The target was the bacterial enzyme 2-amino-4-hydroxy-6-hydroxymethyldihydropteridine diphosphokinase.

Target sequence: MAEILLGLGSNIDREHHLRAGIQALGERFGALQLSPVFESASVGFNGSPFFNLVVCLTTTLGVGELQRVLREVEYAQGRHPEQRKFSPRTLDIDILTYDDRVGIFDGVHLPRAEILENAYVLWPLACLVPNHLHPLAQRSYADLWSHYTGAQKIQRVDVPLFPAPN

Starting minibinder sequence: SPSLADDAGVERAIAEMRENPDDLRRQYRLMRRYGDKDRITDADIERIRAGLEEIGQPDDFVRQLVAILKILANENQ

Predicted structure:
């Protein structure tokens, strides 16, 4: 059994697509652990704000097969036949870590570089798994977050479709 | 401004990171020692980034190394 940390994001019908994605992940992988939901400013001038969270799950799937399954979940959220001029990416799911692996596995770079770069990945990680070590930095996510100096505008939000953080 | 060839600490770090990427704290200490530096600056980190790219390290790996070096530098001043 491998322990997987996933980054989830959506900026289109955000609650709906995150809920559907989480439901699909639960049906395929069983028990999930969820971080709080965070809202971040859009990337670029014309983007809508994102909701982001981190999900922890376990699997016996290898990296490549896991990535294929996660892409199917993403595609199911974007397969509406009336979307016509843009790729239907209403849900993003990224593998952040696969156990403590470092390197390229089935074309997937692990751990994901955005963990150390982006508050919308690092803060949810620090909330969900504060004592887990980043596989390359060998520092806990709580410690990494406490030293984070990026200038991203981000806030925790209470999304009623998930258990409210206490 | 000094080149990478003129900074023994930075040049040593590039060589060590190519060989042993998963012990970055040790590599950071070695870079300070060889470069006789109190701390590693943003300019030093940029030189390391450029050197790692030049020797063909994957972009995602270089980005993580750079991020970790910045964290280590902030811990030490």
């Amino acid at each position: 059994m491998a322990e997987i940390l996933l980054g989830l994001g959506s900026n289109i019908d955000r609650e709906h697509h995150l809920r559907a994605g989480i439901q699909a992940l639960g049906e395929r992988f069983g028990a999930l652990q969820l971080s709080p939901v965070f809202e971040s400013a859009s990337v670029g001038f014309n983007g809508s704000p994102f909701f982001n969270l981190v999900v922890c799950l376990t699997t016996t799937l290898g990296v490549g097969e896991l990535q294929r399954v996660l892409r199917e979940v993403e595609y199911a959220q974007g397969r509406h036949p009336e979307q016509r001029k843009f790729s239907p990416r209403t849900l993003d799911i990224d593998i952040l870590t696969y156990d403590d692996r470092v390197g390229i596995f089935d074309g997937v770079h692990l751990p994901r570089a955005e963990i150390l770069e982006n508050a919308y990945v690092l803060w949810p990680l620090a909330c969900l798994v504060p004592n887990h070590l980043h596989p390359l930095a060998q520092r806990s996510y709580a410690d990494l977050w406490s030293h984070y100096t990026g200038a991203q505008k981000i806030q925790r939000v209470d999304v009623p479709l998930f258990p409210a953080p206490n | 401004s000094p080149s990478l060839a003129d900074d023994a600490g930075v040049e040593r770090a590039i060589a060590e990171m190519r060989e042993n990427p998963d012990d970055l704290r040790r590599q950071y200490r070695l870079m300070r020692r060889y470069g006789d530096k109190d701390r590693i600056t943003d300019a030093d980190i940029e030189r390391i980034r450029a050197g790692l790219e030049e020797i063909g390290q994957p972009d995602d790996f270089v980005r993580q190394l750079v991020a970790i070096l910045k964290i280590l530098a902030n811990e030490n001043q």

All structures and binding outcomes here were computed predictions, not measurements.

## Variant 1: E75W

E75, on helix 4 of the binder, formed a salt bridge with target R139 and lay near the like charge of target D143. With tryptophan in its place, predicted binding was weaker than for the starting design.

W75 rested against target R139, D143, L144 and H147. Elsewhere, binder Y28 gained a hydrogen bond to the backbone of target A137, binder I71 met target L116, and binder R32 came close to the similarly charged R139. The added packing apparently did not make up for the lost salt bridge, and the mutation was dropped.

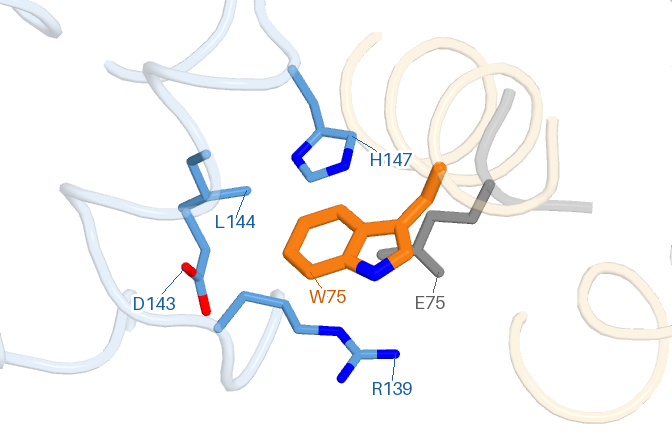
E75W, with the old side chain in gray, the new one in orange, and target R139, D143, L144 and H147 in blue. Dashes in these pictures mark polar contacts in a single prediction; a bond that most other predictions lack is treated as absent in the text.

## Variant 2: L24Y

Binder L24, on helix 2, lay against L136 in a target loop. Changing it to tyrosine left predicted affinity about where it had started.

Y24 touched target V102 and G103 instead. Binder Y28 picked up a hydrogen bond to the backbone of target A137, while binder D60 lost its bond to target H109. These gains and losses may have roughly cancelled. The starting design remained the best so far.

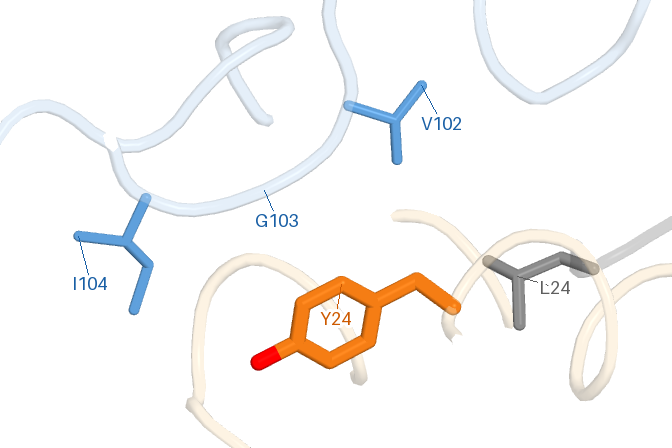
L24Y beside target V102, G103 and I104, with the old binder laid onto the new pose.

## Variant 3: D60W

On helix 4, binder D60 hydrogen-bonded to H109 in a target strand and touched both that residue and target A113. The tryptophan variant was predicted to bind about as well as the starting design.

W60 gave up the hydrogen bond and spread over target G103, I104 and H109. Binder Y28 bonded to the backbone of target A137 and binder I71 reached target L144, but binder Q64 lost target L136 and binder R32 approached the positive charge of target R139. Broader packing seemed a fair trade for the polar contact, with no net benefit, so D60 stayed.

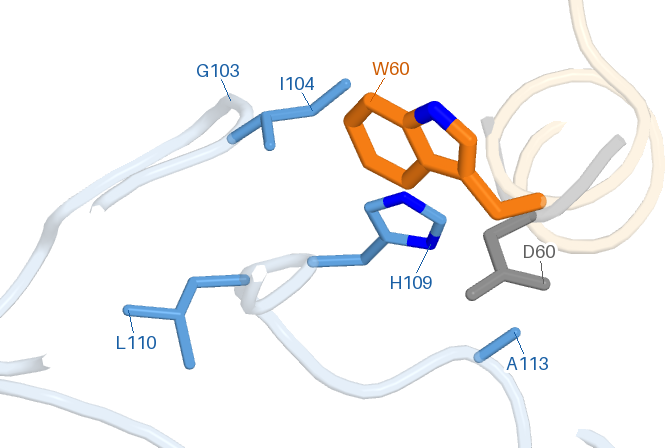
D60W with target G103, I104, H109, L110 and A113.

## Variant 4: E75P

Proline replaced binder E75, the helix 4 residue paired with target R139. Predicted affinity fell far below that of the starting design.

The variant could not be placed reliably on the target, so there were no new contacts to interpret. Proline has no charge to offer arginine and lacks the backbone amide hydrogen used in a helix. It may therefore have both removed the salt bridge and distorted the end of helix 4. It was discarded.

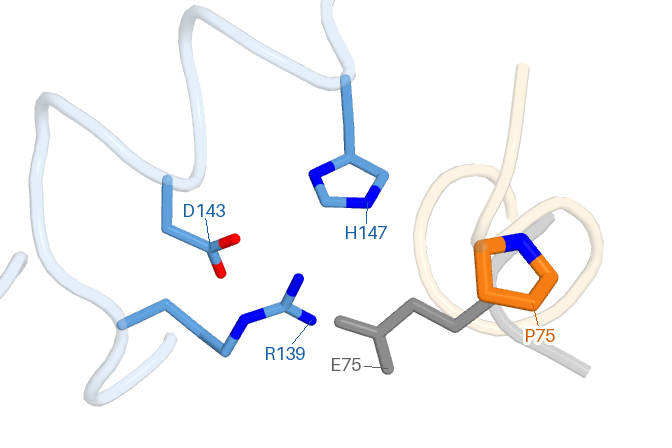
E75P with target R139, D143 and H147.

## Variant 5: R25D

Binder R25, on helix 2, sat near target R139, another positive side chain. Reversing its charge with aspartate was expected to hurt binding relative to the starting design.

D25 made no consistent contact with the target. Binder F61 lost its packing against target L136, although binder Y28 gained a hydrogen bond to the backbone of target A137. Any relief of charge repulsion was seemingly outweighed, perhaps by the poorer cover of L136. R25 was retained.

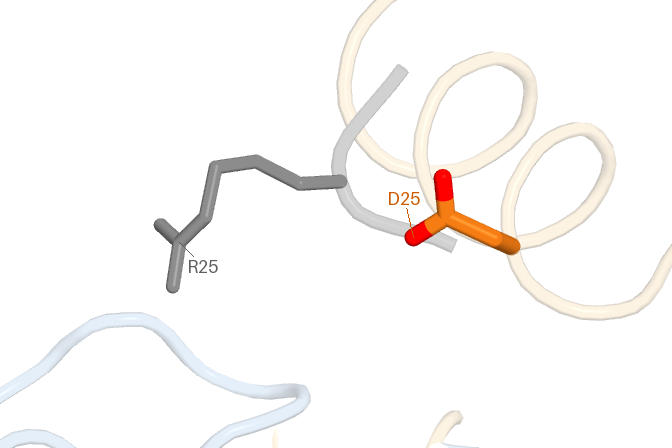
R25D, with the old binder laid onto the new pose and no target residue near enough to draw.

## Variant 6: Y28M

In the starting design, Y28 on binder helix 2 had no persistent contact with the target. With methionine there, the binder was predicted to bind more tightly.

M28 settled against target L136. Binder R32 gained a hydrogen bond to the backbone of target A137, though it also neared the like charge of target R139. Binder F61 moved from target L136 to G103, and binder R63 lost its packing with target A113. A flexible, nonpolar side chain probably fitted against L136 more readily than tyrosine with its polar hydroxyl. Y28M was carried forward as the best design so far.

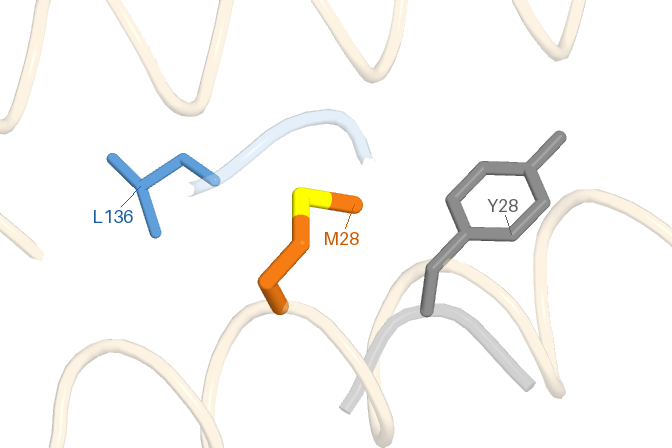
Y28M next to target L136, with the old binder laid onto the new pose.

## Variant 7: E75N

In the Y28M design, binder E75 still paired with target R139 and lay near target D143. Substituting neutral asparagine made predicted binding weaker.

N75 touched target H147 and hydrogen-bonded to it, while binder F61 lost a contact with target H109. As with tryptophan, new contacts did not appear to compensate for the salt bridge, which suggested that the negative charge was what mattered. The mutation was not kept.

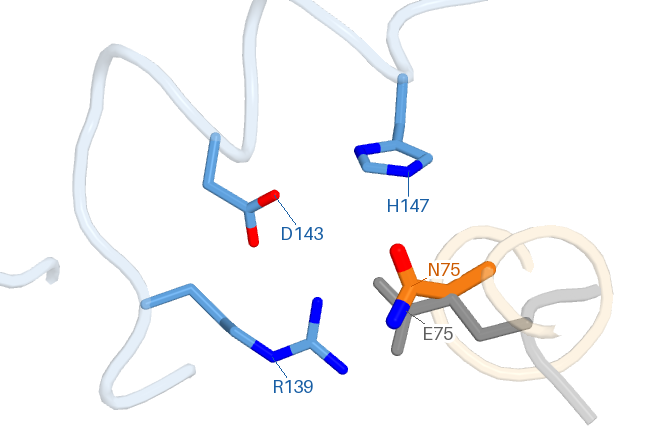
E75N with target R139, D143 and H147.

## Variant 8: E75D

Aspartate shortened binder E75, the partner of target R139, by one methylene group while preserving its charge. Predicted affinity was essentially unchanged from the Y28M design.

D75 kept the salt bridge and was no longer close to the like charge of target D143. Set beside tryptophan, proline and asparagine, this result implied that the position needed a carboxylate and was tolerant about its reach. With no clear gain, E75 stayed.

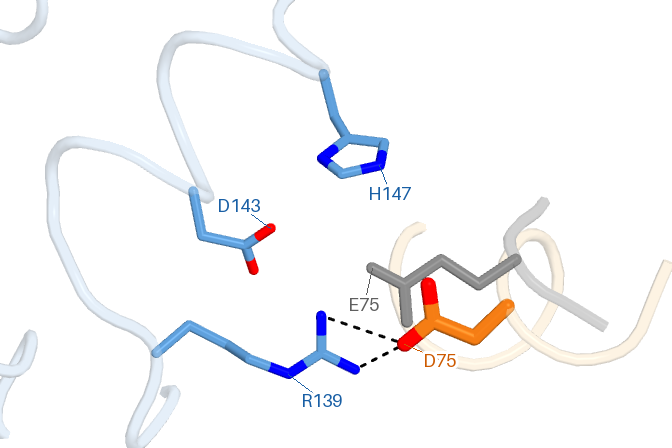
E75D with target R139, D143 and H147.

## Variant 9: Q64V

Binder Q64, on helix 4, hydrogen-bonded to the backbone of target P111 and nestled against target P111, A113 and L136. The valine variant was predicted to bind about as tightly as the best design so far.

V64 touched only A113, and binder R63 regained its own packing against that target residue. The hydrogen bond thus appeared dispensable, possibly because a small nonpolar side chain costs less to remove from water than an amide does. Q64V was not carried forward.

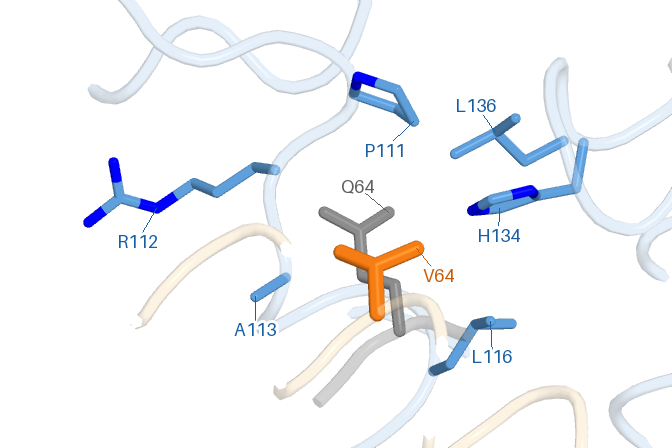
Q64V among target P111, R112, A113, L116, H134 and L136.

## Variant 10: Q64H

Histidine was placed at the same binder position, where glutamine had contacted target P111, A113 and L136. This variant was predicted to bind far worse than the Y28M design.

No dependable model of the complex emerged. Since valine had been tolerated without the hydrogen bond to P111, losing that bond was an unlikely explanation by itself. More plausibly, the rigid imidazole ring did not fit a space that accepted flexible glutamine or compact valine. Q64 remained.

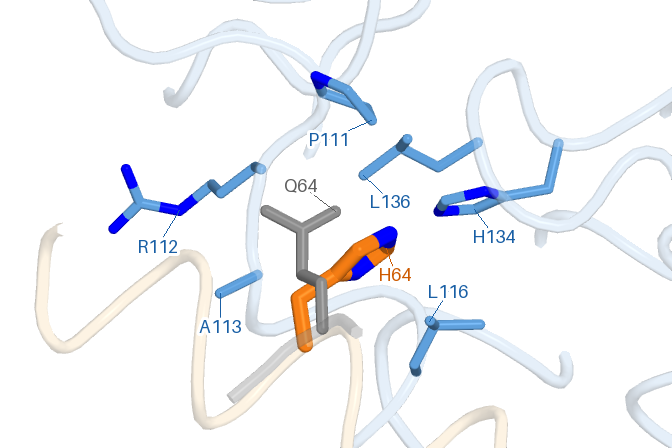
Q64H laid onto the earlier design's pose, with target P111, R112, A113, L116, H134 and L136.

## Variant 11: I68Y

I68, on binder helix 4, sat against a nonpolar patch formed by target L116, L136 and A137. On mutation to tyrosine, predicted affinity rose far above that of the best design so far.

Y68 lay against target A137, R139 and L144 and hydrogen-bonded to R139. Binder helix 2 also gained packing on the target, with R25 against L136, M28 against A137 and R32 against R139. The hydrogen bonds from binder R32 to target A137 and from binder D60 to target H109 were lost, as was the contact of binder F61 with target G103.

Tyrosine probably suited this spot because its ring could reach L144 and offer a flat surface while its hydroxyl could engage a polar partner. Closer packing of helix 2 on the same target loop may also have contributed. Y28M/I68Y became the best design so far.

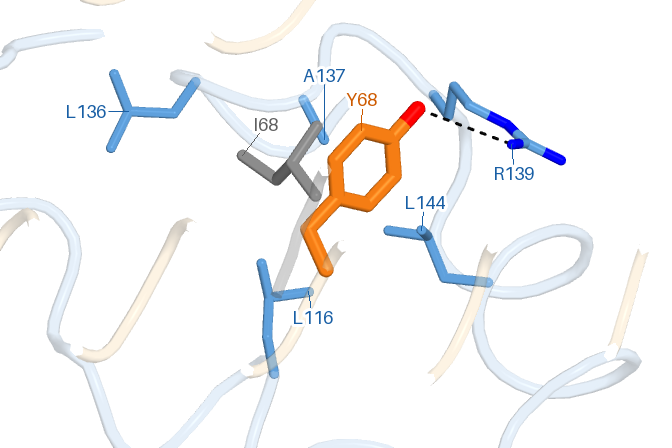
I68Y with target L116, L136, A137, R139 and L144.

## Variant 12: L24M

In Y28M/I68Y, binder L24 only grazed target V102 and L136. Methionine at this helix 2 position made little difference to predicted binding.

M24 leaned on target V102, as tyrosine had earlier. Both results suggested a position at the rim of the interface, where contact with V102 added little. L24 was left in place.

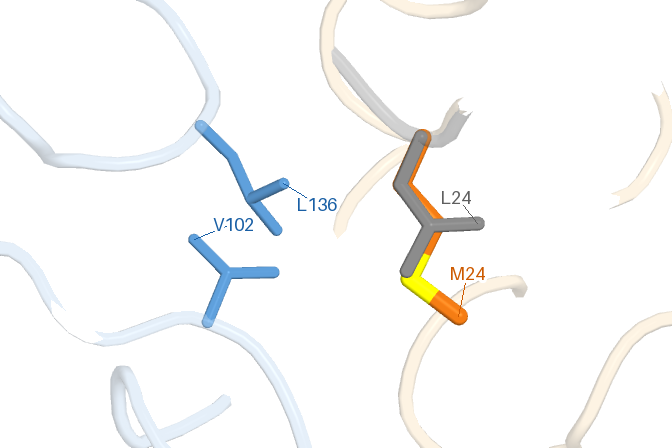
L24M with target V102 and L136.

## Variant 13: A67E

Binder A67, on helix 4, was in contact with L116 and E117 in a target helix. With glutamate there, predicted binding was much weaker than for Y28M/I68Y.

The binder's placement became too uncertain to read contacts from. The mutation would have pushed a longer, charged side chain toward a leucine and another glutamate, so crowding and repulsion were both plausible causes. It was rejected.

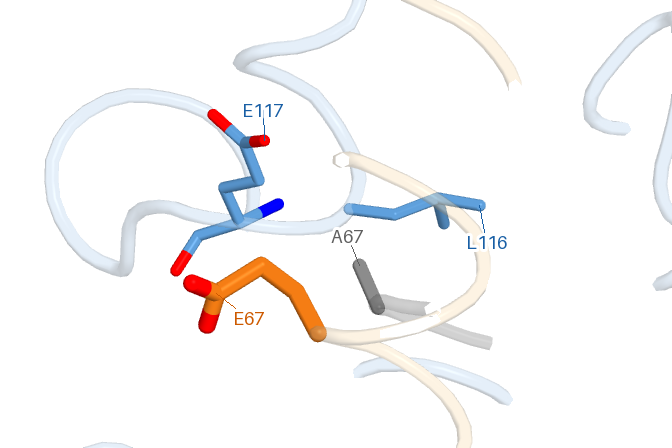
A67E laid onto the earlier design's pose, with target L116 and E117.

## Variant 14: A67L

Leucine offered a larger nonpolar side chain where binder A67 met target L116 and E117. Predicted affinity dropped steeply relative to the best design so far.

Again, no trustworthy bound arrangement was found. Because a hydrophobic residue and an acidic one both fared so poorly, size was the likelier common cause. Alanine probably let the binder and target helices approach more closely than either replacement could, and it was kept.

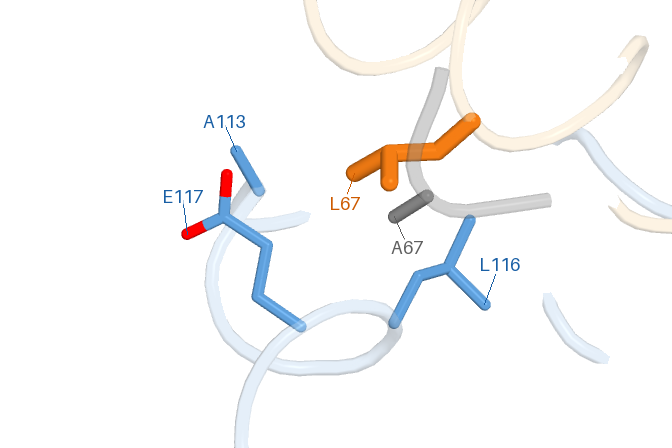
A67L with target A113, L116 and E117.

## Variant 15: D44A

D44 lay on binder helix 3 and had no lasting contact with the target. Replacing it with alanine gave stronger predicted binding than Y28M/I68Y.

A44 had no consistent target partner either, so the contacts did not explain the gain. Alanine favors helices more than aspartate does and might have steadied the binder's fold, but that was conjecture. The mutation was carried forward, giving Y28M/D44A/I68Y.

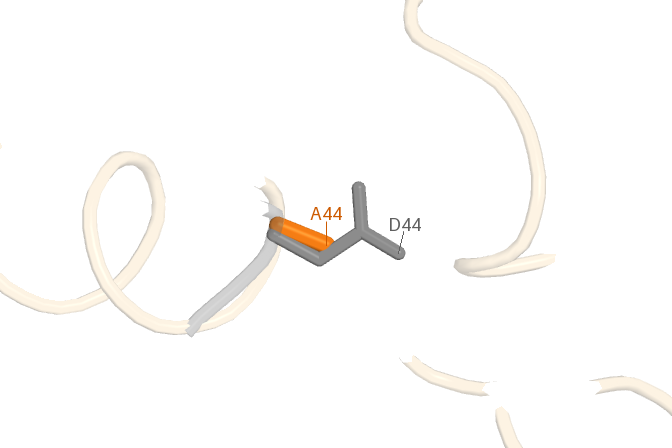
D44A, with no target residue near enough to draw.

## Variant 16: M28F

Binder M28, on helix 2, covered target L136 and A137. With phenylalanine, the design was predicted to bind about as well as Y28M/D44A/I68Y.

F28 kept those contacts and also reached target L116, while binder R25 lost its packing against target Q138. An aromatic ring was evidently acceptable here. This hinted that the original tyrosine's drawback had been its hydroxyl, although the two were compared in different backgrounds. M28 was retained.

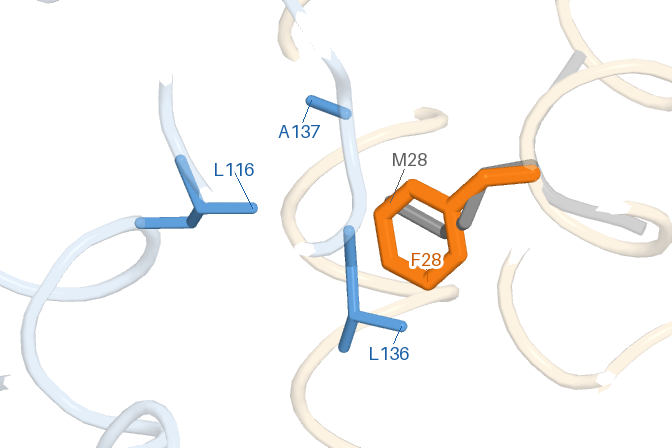
M28F with target L116, L136 and A137.

## The best design and what the predictions favored

The best design overall was Y28M/D44A/I68Y. It was predicted to bind far more tightly than the starting design, and its interface was modelled with confidence.

Final sequence: SPSLADDAGVERAIAEMRENPDDLRRQMRLMRRYGDKDRITDAAIERIRAGLEEIGQPDDFVRQLVAYLKILANENQ

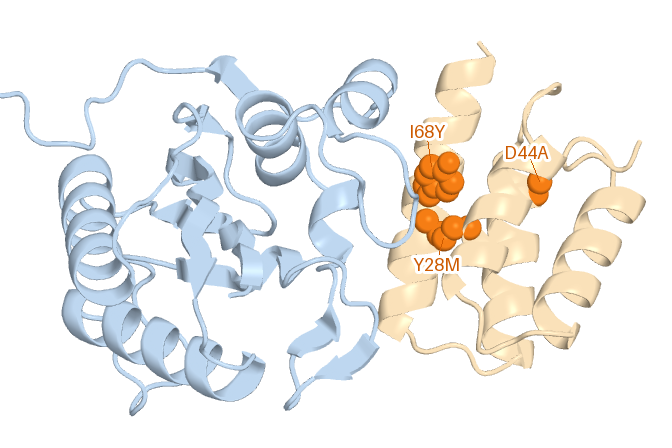
The final complex, with the target in pale blue, the binder in pale orange, and the side chains that differ from the start as orange spheres.

Binder helix 4 carried most of the modelled interface. Its R63 formed salt bridges with target E114 and E117, F61 touched target L136, I71 lay against target L144 and H147, and N74 bonded to the backbone of H147, though none of these positions was varied. Helix 2 covered the target loop around L136, with binder R25 hydrogen-bonding to the backbones of target D100 and P135.

On the binder, the predictions favored tyrosine at 68 to engage target R139 and L144, a nonpolar methionine or phenylalanine at 28 over target L136 and A137, and an acidic residue at 75 to pair with R139. They also favored a small alanine at 67 and, for unclear reasons, alanine at 44. Positions 24 and 60 accepted the replacements tried without benefit, and 64 took either glutamine or valine. The changes to avoid, by these predictions, were a larger side chain at 67, histidine at 64, aspartate at 25, and loss of the negative charge at 75, above all to proline.